Fitting a Nanobody to a Mixed-Charge Patch on a Thioredoxin Domain

How does one small protein grip a surface that is basic at one end, acidic at the other and greasy in between? That is the problem posed by this patch on a thioredoxin domain-containing protein from a Flavobacteriales bacterium. Lysines line a loop on one side, aspartates and glutamates sit along a strand and a nearby helix, and aromatic and aliphatic side chains lie among them. A binder has to match each charge with its opposite and still cover the greasy ground. The structures and the binding effects described here are all predicted; nothing has been measured.

Target sequence: MNDRKTHPKLNYINIFLVTLHMGLPIITKIENRKQFQQYLETNPGVFVVKFGAPWCAPCKVIEDKVHDYFDAMPDNVQCANINIDECLDVYGFLKTKKMIKGIPALLAYFQGNEHYIPDEFIDGTKDEDLKHFFTAVLEEAQG

The binder is a nanobody, a single antibody domain that reaches its target mainly through three loops, CDR1, CDR2 and CDR3. Its residues are numbered straight along the chain.

Starting nanobody: DVQLQASGGGSVQAGGSLRLSCVASQNILGIGAMGWYRQVPGSQRERVALIRNDDSDLAGSVEGRFTISRDNAKNSIYLQMNNLKPEDSAVYYCRAQFRRSYWGQGTQVTVSS

Here is the predicted structure of the unmutated complex.
């Protein structure tokens, strides 16, 4: 929270605007494929899921950038930031289906897509790929 | 950049068939996905079919009536549309995801009662 920097002029308007700009809570755990399916079925516009792990050095390269993208998403984009060690069922299934090669990976499912084949996906750490991925998510969310 | 050329739209009576084709300007196999989306003016775009690797999926509204297929040698996907209904009338867009999203120009499908 920016106001914990002890700046006394952080007034109610700035704090109020920050708290009123409330995207959907970021999902941090998906127990199994049934719960994953439920997120697809209740998709408010776009469902975005990042797969990573705390031990994954390439995941750390993009961690802050993805967090910033997630924080900027509108109310109809549901984001998930998933540690694969706590999501073995879903990650294992998607890897077996070759929807994911490894981590970090980002998948997006457009509203109406209740299948495991994503509408958008990237892996790796390239900034241009991240930009194109989130641009496609925003275009779908706004259209 | 990938260019996508969609064709095969037209007018048909209910119960008829059409076959849409989409040719990519380069090979997009591997991690790429291709598919068909449709849009009626004033409505949100609807996913019709996706194909990636050996897997495919069709929207529930068209399952059993439409088939998606891929010809790797021709860098093409096809949408075979059977038993067409007036509700299937839309502009159909092919799409490829290959590190970024590419869209073809739409092809109009009109199904009359």
């Amino acid at each position: 929270m920016n106001d914990r920097k002890t700046h006394p002029k952080l007034n109610y308007i700035n704090i109020f605007l920050v708290t009123l700009h409330m995207g959907l809570p970021i999902i941090t755990k998906i127990e199994n494929r049934k719960q994953f399916q439920q997120y697809l079925e209740t998709n408010p516009g776009v469902f975005v899921v990042k797969f990573g792990a705390p031990w994954c050095a390439p995941c750390k390269v993009i961690e802050d950038k993805v967090h910033d993208y997630f924080d900027a998403m509108p109310d109809n984009v549901q984001c998930a930031n998933i540690n694969i060690d706590e999501c073995l069922d879903v990650y294992g299934f998607l890897k077996t289906k070759k929807m994911i090669k490894g981590i970090p990976a980002l998948l997006a499912y457009f509203q109406g897509n209740e299948h495991y084949i994503p509408d958008e996906f990237i892996d790796g750490t390239k900034d241009e790929d991240l930009k194109h991925f989130f641009t496609a998510v925003l275009e779908e969310a706004q259209g | 950049d990938v260019q996508l050329q969609a064709s095969g739209g037209g007018s048909v009576q209910a119960g008829g068939s059409l076959r849409l084709s989409c040719v990519a300007s380069q090979n997009i196999l591997g991690i790429g996905a291709m598919g068909w989306y449709r849009q009626v003016p004033g409505s949100q775009r609807e996913r019709v079919a996706l194909i990636r690797n050996d897997d495919s999926d069709l929207a529930g509204s068209v399952e059993g009536r439409f088939t998606i297929s891929r010809d790797n040698a021709k860098n093409s996907i096809y949408l075979q549309m059977n038993n067409l209904k007036p509700e299937d009338s839309a502009v159909y867009y092919c799409r490829a995801q290959f590190r970024r999203s590419y869209w073809g120009q739409g092809t109009q499908v009109t199904v009359s009662s």

In the starting model, CDR2 lies over the target's lysine loop and the stretch from His115 to Ile117. CDR3 runs along the target's acidic strand, where the binder's Arg95 pairs with Glu120, and reaches the helix, where its Arg99 pairs with Asp129. Each step below is compared with the running best, which is at first this design.

What happens if CDR2 becomes more aromatic, with R52W and S56Y, while D57T removes a charge? The binder's Arg52 hydrogen-bonds to the backbone of the target's Lys98 and Met99 and lies against Met99 and Phe121. Its Ser56 only grazes the target, and its Asp57 rests on His115. Predicted affinity decreases sharply, and the running best stays as it is. The model cannot place this variant reliably, so its new contacts are unknown. Bulky tryptophan and tyrosine may simply be hard to fit here, though the three changes cannot be separated.

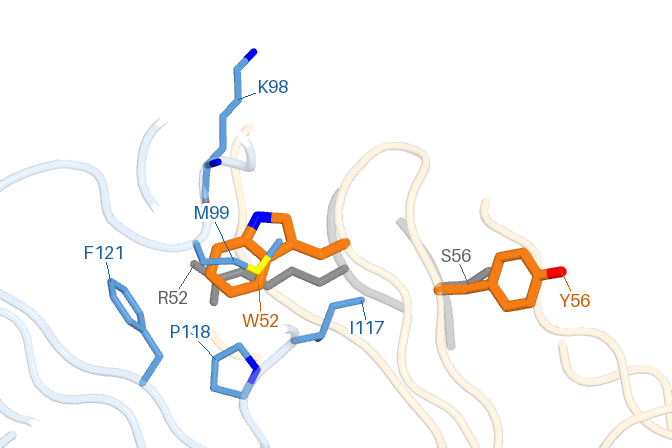
Close-up of R52W and S56Y, with the old side chains in gray, the new ones in orange and the target's residues, among them Lys98, Met99 and Phe121, in blue. These views use one predicted model apiece and draw its polar contacts as dashes; only those that persist from model to model count as bonds in the text.

Could a polar side chain in CDR1 make up for one lost from CDR2? This step combines A33N, N53A and S56T. The binder's Ala33 just touches the target's Phe121, Asn53 hydrogen-bonds to the backbone of Lys98, and Ser56 skims His115 and Ile117. The result is a predicted loss, so none of the changes is kept. Asn33 does gain a hydrogen bond to the backbone of the target's Pro118, but Ala53 holds nothing steadily, and the binder's Ser101 loses its hydrogen bond to Glu120. The lost polar contacts may outweigh the new one.

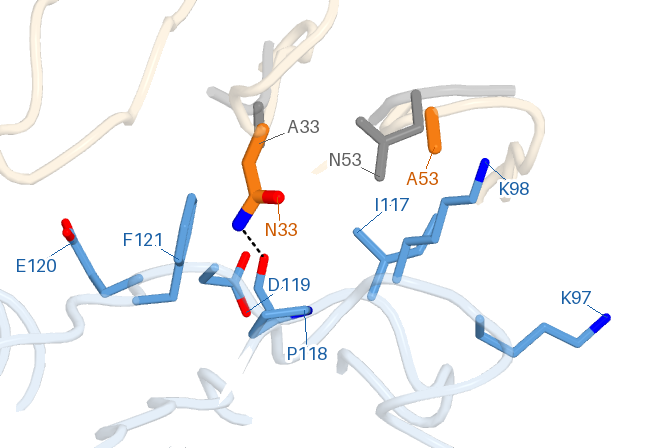
Close-up of A33N and N53A, near the target's Lys98, Pro118 and Phe121.

Does the binder's Arg52 matter for its charged, polar end or for its greasy length? R52M tests this by keeping much of the length, and L29I comes with it at a CDR1 position that has no steady contact. Predicted affinity decreases, and the running best is unchanged. Met52 still covers the target's Met99 and Phe121 and adds Ile117, but the hydrogen bonds to the loop backbone are gone. Methionine cannot replace those bonds, which is a plausible reason for the loss.

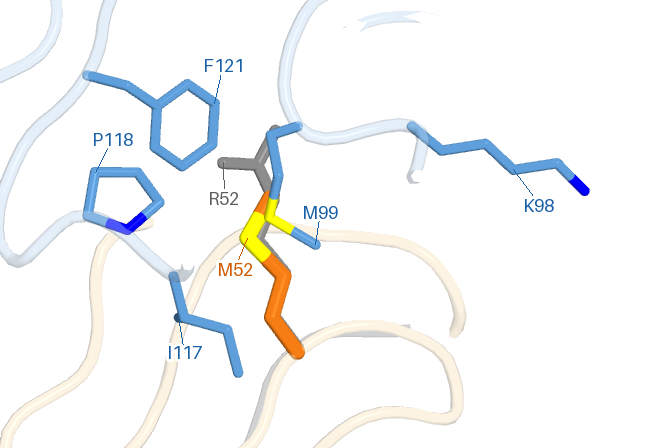
Close-up of R52M, with the target's Lys98, Met99, Ile117 and Phe121.

Would an aromatic ring suit position 55, next to the target's Tyr116? The changes are D55Y and S56N. The binder's Asp55 hydrogen-bonds to Tyr116 and lies against it and Ile117, while Ser56 makes only slight contact. The pair is predicted to be damaging and is set aside. Tyr55 now leans on the target's Lys97 and Tyr116, without the hydrogen bond. In CDR3, Gln97 loses its hydrogen bond to Glu120 and Arg99 its salt bridge with Asp129. Trading a charged, polar group for a ring probably costs more than the added surface returns.

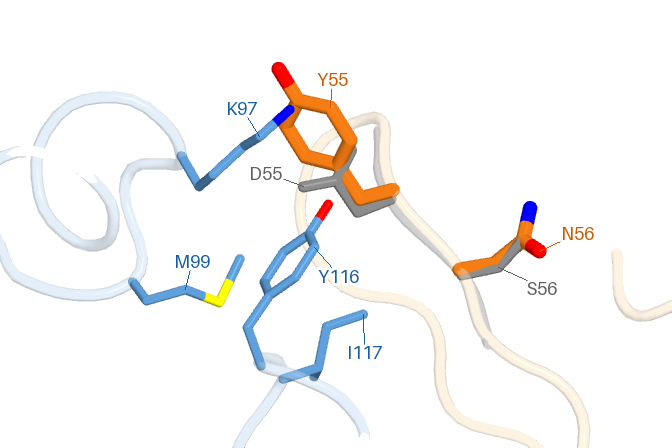
Close-up of D55Y and S56N, with the target's Lys97, Tyr116 and Ile117.

What if the charge at position 95 is reversed? R95E does so, alongside L50F, which enlarges a CDR2 side chain, and R100K, which keeps a positive charge. The binder's Arg95 has a salt bridge with the target's Glu120, a hydrogen bond to the backbone of Asp119 and contact with Phe110. Leu50 covers Ile117, and Arg100 rests on His132. The predicted loss is large, and the design does not move. No dependable placement emerges. A glutamate facing the target's Asp119 and Glu120 would be expected to repel them, but the other two changes may share the blame.

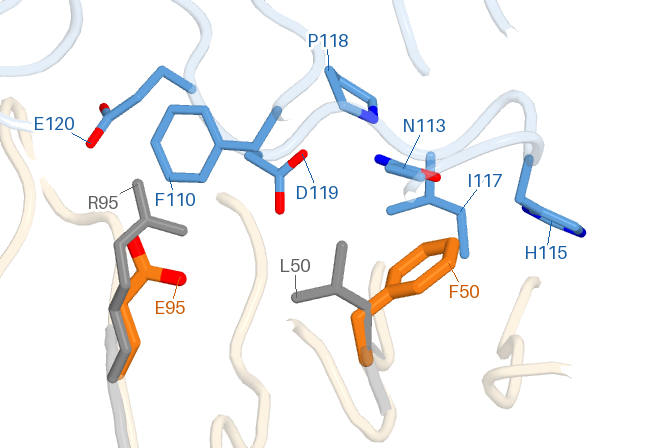
Close-up of L50F and R95E, the variant laid onto the earlier design's pose, with the target's Ile117, Asp119 and Glu120.

Does methionine at position 52 fare differently with another partner? Here R52M returns with G30S, at a CDR1 glycine that has no steady contact. Once more there is a predicted loss, and Arg52 stays. Met52 again covers the target's Met99, Ile117 and Phe121 without the backbone hydrogen bonds, and the binder's Ala33 now rests on Phe121 as well. Two different companions with the same direction of result make R52M the likelier cause, though not a proven one.

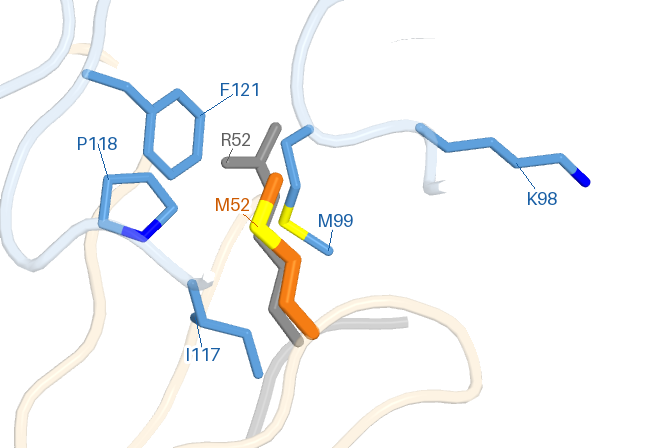
Close-up of R52M, with the target's Met99, Ile117 and Phe121.

Can a ring at position 95 use the target's Phe110 instead of the acids? R95F tries it, together with L50I, a reshaped aliphatic side chain over Ile117, and I31A, which trims a residue that lightly touches Lys101 and Phe121. Predicted affinity falls steeply, and all three changes are dropped. The variant has no trustworthy pose, so no contacts can be read. Phenylalanine has no charge to offer the target's Glu120, which may be part of the trouble.

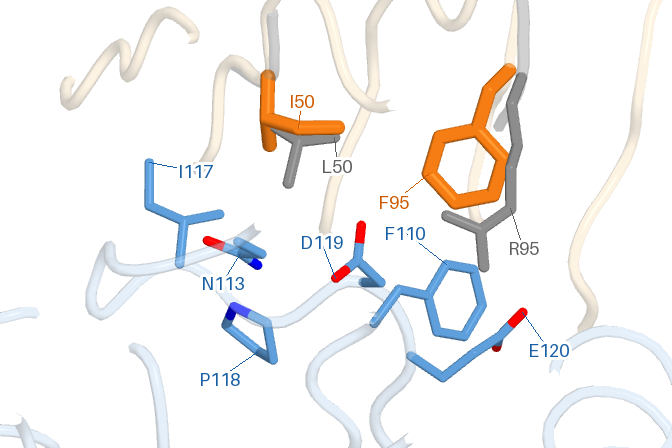
Close-up of R95F and L50I, the variant laid onto the earlier design's pose, with the target's Phe110, Ile117 and Glu120.

Is the binder's Arg99 worth its place, given that it sits near both a friend and a foe? It pairs with the target's Asp129 but also lies close to Lys126, a like charge. R99G removes it, while A33R puts a new arginine in CDR1 and M34L alters a residue with no steady contact. This combination is predicted to be strongly damaging, and the running best stands. Its placement is too uncertain to interpret. Losing the partner of Asp129 may matter, but a large, charged residue at position 33 could be just as much to blame.

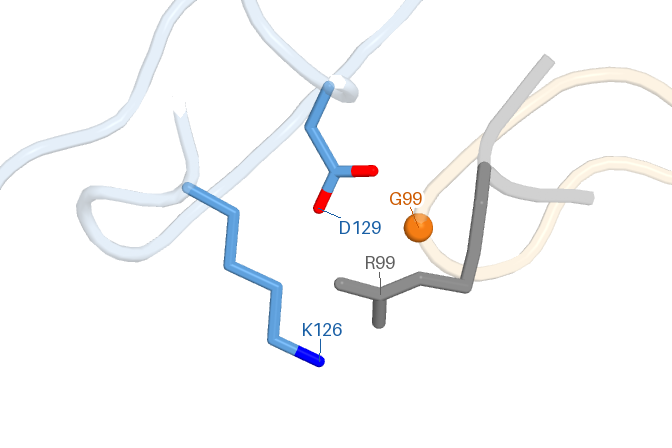
Close-up of R99G, with the target's Lys126 and Asp129.

What if position 52 is emptied rather than refilled? R52G strips away the arginine and its hydrogen bonds to the backbone of the target's Lys98 and Met99, while A33N puts asparagine back into CDR1. This time predicted affinity increases, and both changes enter the running best. The whole pose shifts. Asn33 settles against the target's Met99 and Ile117, Gly52 only skims them, and the framework's Arg47 gains a hydrogen bond to the backbone of Gly112. Removing the bulky arginine may make room for this arrangement, but the two changes were not tested apart.

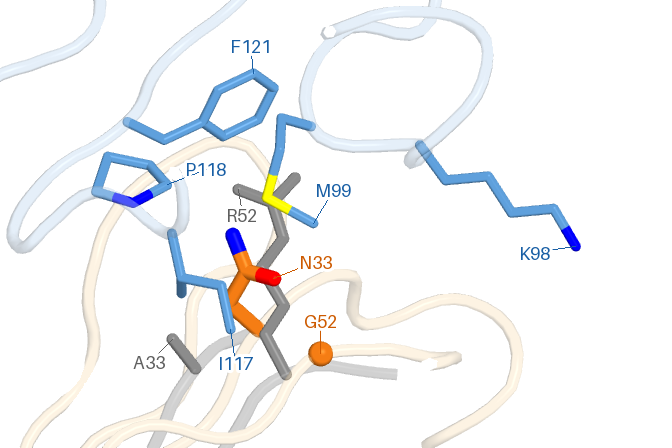
Close-up of R52G and A33N, with the target's Met99, Ile117 and Phe121.

Can position 50 be polar, and position 101 larger? The step joins L50N, S101H and G30S. In the running best, Leu50 covers the target's Ile117, Ser101 hydrogen-bonds to Glu120, and the backbone of Gly30 hydrogen-bonds to Lys101. Predicted affinity drops by a large amount, so the three are discarded. Yet Asn50 still covers Ile117, and His101 keeps the bond to Glu120 while adding contact with it. Position 30 loses its backbone hydrogen bond. That alone hardly explains so large a drop, and the contacts leave the matter open.

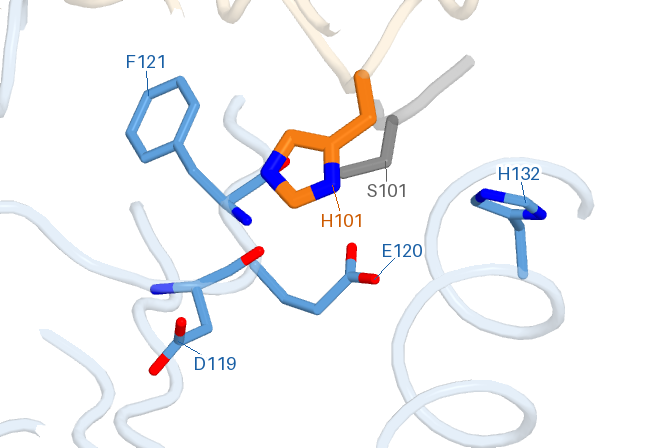
Close-up of S101H, with the target's Glu120, Phe121 and His132.

Are L50N and S101H themselves at fault? Both come back, with G30 left alone and N53G added in CDR2, where Asn53 rests on the target's Lys98. The set brings a predicted gain and becomes the running best. Asn50 and His101 make the same contacts as before, so the pair is not damaging in every setting. Gly53 merely skims the lysine loop, while its neighbor Asp54 now forms a salt bridge with Lys98. That pairing of opposite charges may help. Whether leaving out G30S or adding N53G makes the difference cannot be told.

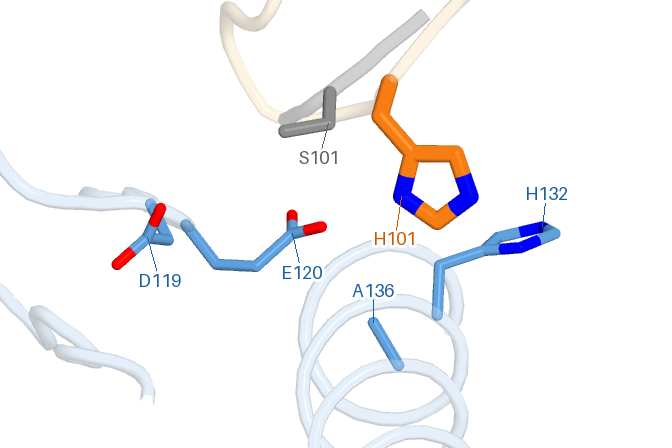
Close-up of S101H, with the target's Glu120, His132 and Ala136.

Does the binder need a negative charge beside the target's His115? D57N removes it while keeping a similar size. With it come L29V, at a position without steady contact, and I31K, where isoleucine only brushes Lys101. The trio is predicted to be advantageous, and all of it is carried forward. Asn57 still rests on His115, and Lys31 holds nothing steadily. The clearest new contact lies elsewhere, a salt bridge between the binder's Arg47 and the target's Asp119, which may contribute to the gain. No single change can be credited.

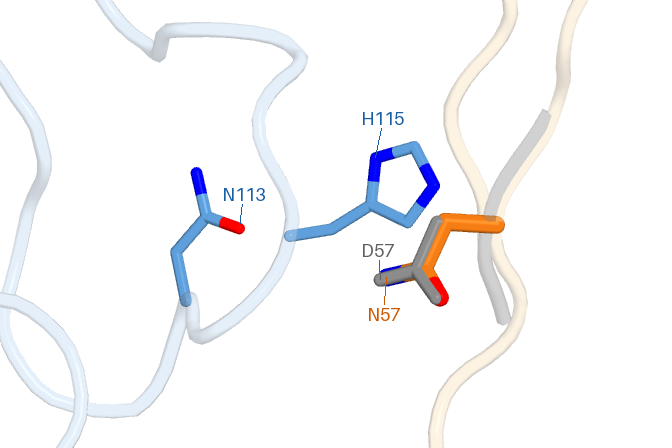
Close-up of D57N, with the target's Asn113 and His115.

Will CDR2 accept more bulk now that the pose has changed? The changes are G52S, D54Y and S56I. Gly52 and Ser56 make only light contact, whereas the binder's Asp54 holds its salt bridge with the target's Lys98. A large predicted loss follows, and the running best remains. The model is unsure where this variant sits. Tyrosine cannot supply the negative charge that Asp54 offers the lysine, a likely part of the cost.

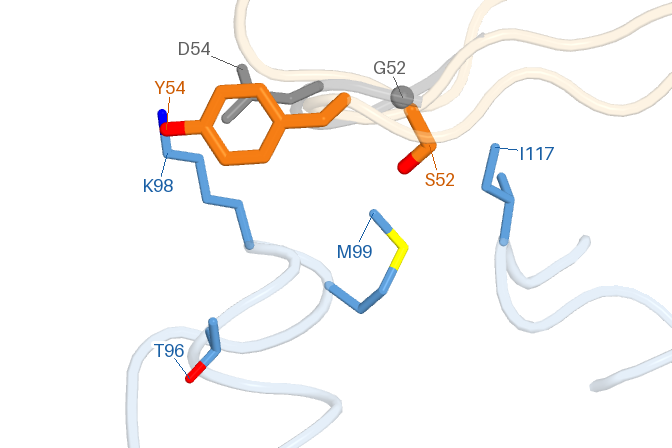
Close-up of G52S and D54Y, the variant laid onto the earlier design's pose, with the target's Lys98, Met99 and Ile117.

What does a reversed charge do at position 100? In the running best, Arg100 pairs with the target's Asp129 and rests on His132. R100E is joined by N50H and N57T, at positions that cover Ile117 and His115. Predicted affinity decreases greatly, and nothing is kept. His50 and Thr57 hold on to their neighbors, and Glu100 hydrogen-bonds to His132. But the salt bridge from position 100 is gone, as is the one between the binder's Arg47 and Asp119. Glutamate has the same charge as Asp129, so repulsion is a reasonable suspicion.

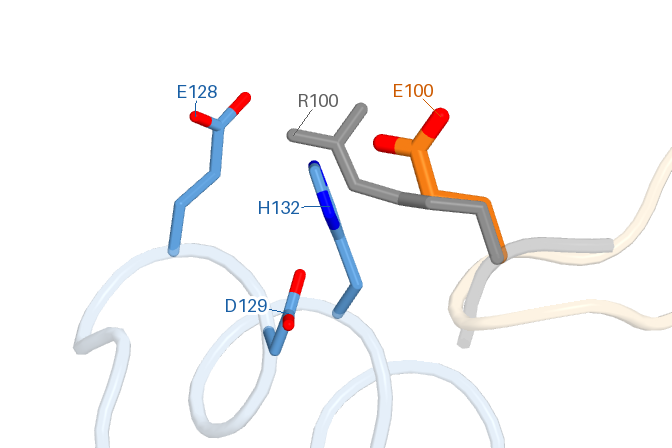
Close-up of R100E, with the target's Glu128, Asp129 and His132.

And if position 100 turns greasy while position 55 turns positive? R100I gives up the partner of the target's Asp129, D55K replaces the aspartate that hydrogen-bonds to Tyr116, and S56F enlarges a residue in light contact. Together they are predicted to be severely damaging, and the running best holds. There is no reliable pose to examine. Lysine at position 55 would also sit near the target's Lys97, where like charges should not help, but the three effects are entangled.

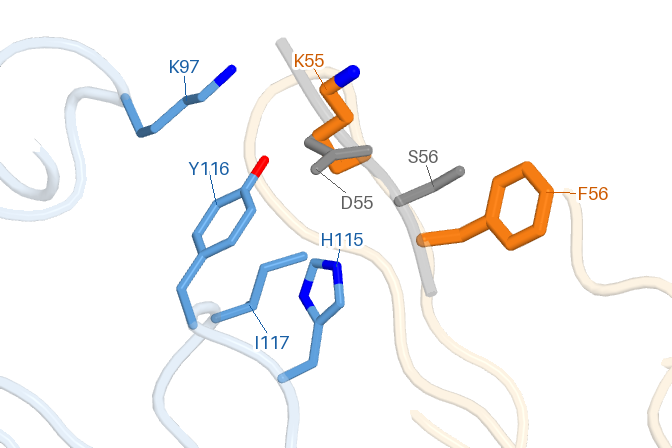
Close-up of D55K and S56F, with the target's Lys97, Tyr116 and Ile117.

How much depends on the arginines of CDR3 as a group? R95G, R99N and R100P remove all three. Arg95 pairs with the target's Glu120 and hydrogen-bonds to the backbone of Asp119; Arg99 pairs with Asp123, and its own backbone hydrogen-bonds to Phe121; Arg100 pairs with Asp129. The predicted loss is large, and the changes are rejected. Gly95 and Asn99 hold nothing steadily, and Pro100 rests on Glu120 and Ala136. Three positive charges facing an acidic surface have vanished, which probably explains much of the fall.

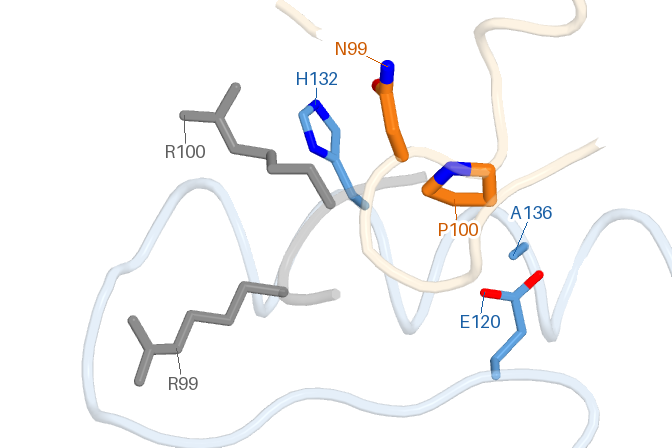
Close-up of R100P and R99N, the old binder laid onto the new pose, with the target's Glu120, His132 and Ala136.

The best design overall is therefore the one reached with L29V, I31K and D57N, built on the earlier gains. It shows a large predicted gain in affinity over the starting nanobody.

Final nanobody: DVQLQASGGGSVQAGGSLRLSCVASQNIVGKGNMGWYRQVPGSQRERVANIGGDDSNLAGSVEGRFTISRDNAKNSIYLQMNNLKPEDSAVYYCRAQFRRHYWGQGTQVTVSS

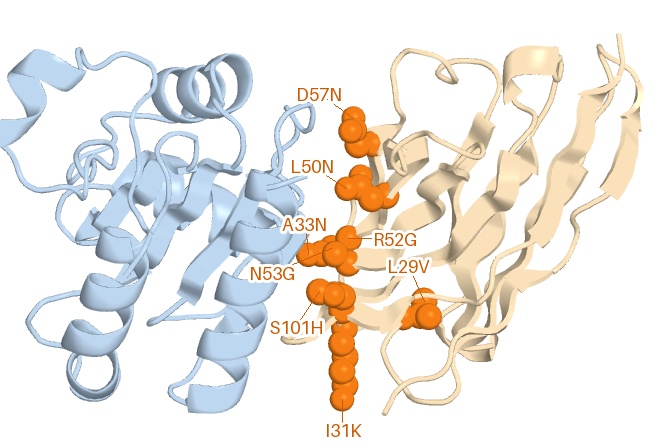
The whole final complex, with the target in pale blue, the binder in pale orange and the side chains that differ from the start as orange spheres.

What does this target want from a binder? Above all, the predictions favor positive charge in CDR3. Arginines at positions 95, 99 and 100 face the target's Glu120, Asp123 and Asp129, and every step that replaces any of them loses, though always in company with other changes. Even R100K, which keeps the charge, has only been seen beside R95E, so lysine there remains untested on its own. Gln97, never varied, adds hydrogen bonds to Glu120 and the backbone of Phe121, and histidine at position 101 can also serve Glu120.

CDR2 calls for the opposite charge. Aspartate at position 54 suits the target's Lys98, and aspartate at 55 suits Tyr116; tyrosine at either position, or lysine at 55, appears only in losing steps. Asparagine works at position 50 over Ile117 and at 57 beside His115, while position 56 has yet to accept anything but its original serine. Position 52 depends on context: arginine outdoes methionine in the first pose, yet glycine, paired with asparagine at 33, belongs to the better one.

The predictions advise against negative or greasy replacements for the CDR3 arginines, and they give no support to bulky side chains in CDR2. Since nearly all the changes came in groups, these are leanings to test one at a time, not settled rules.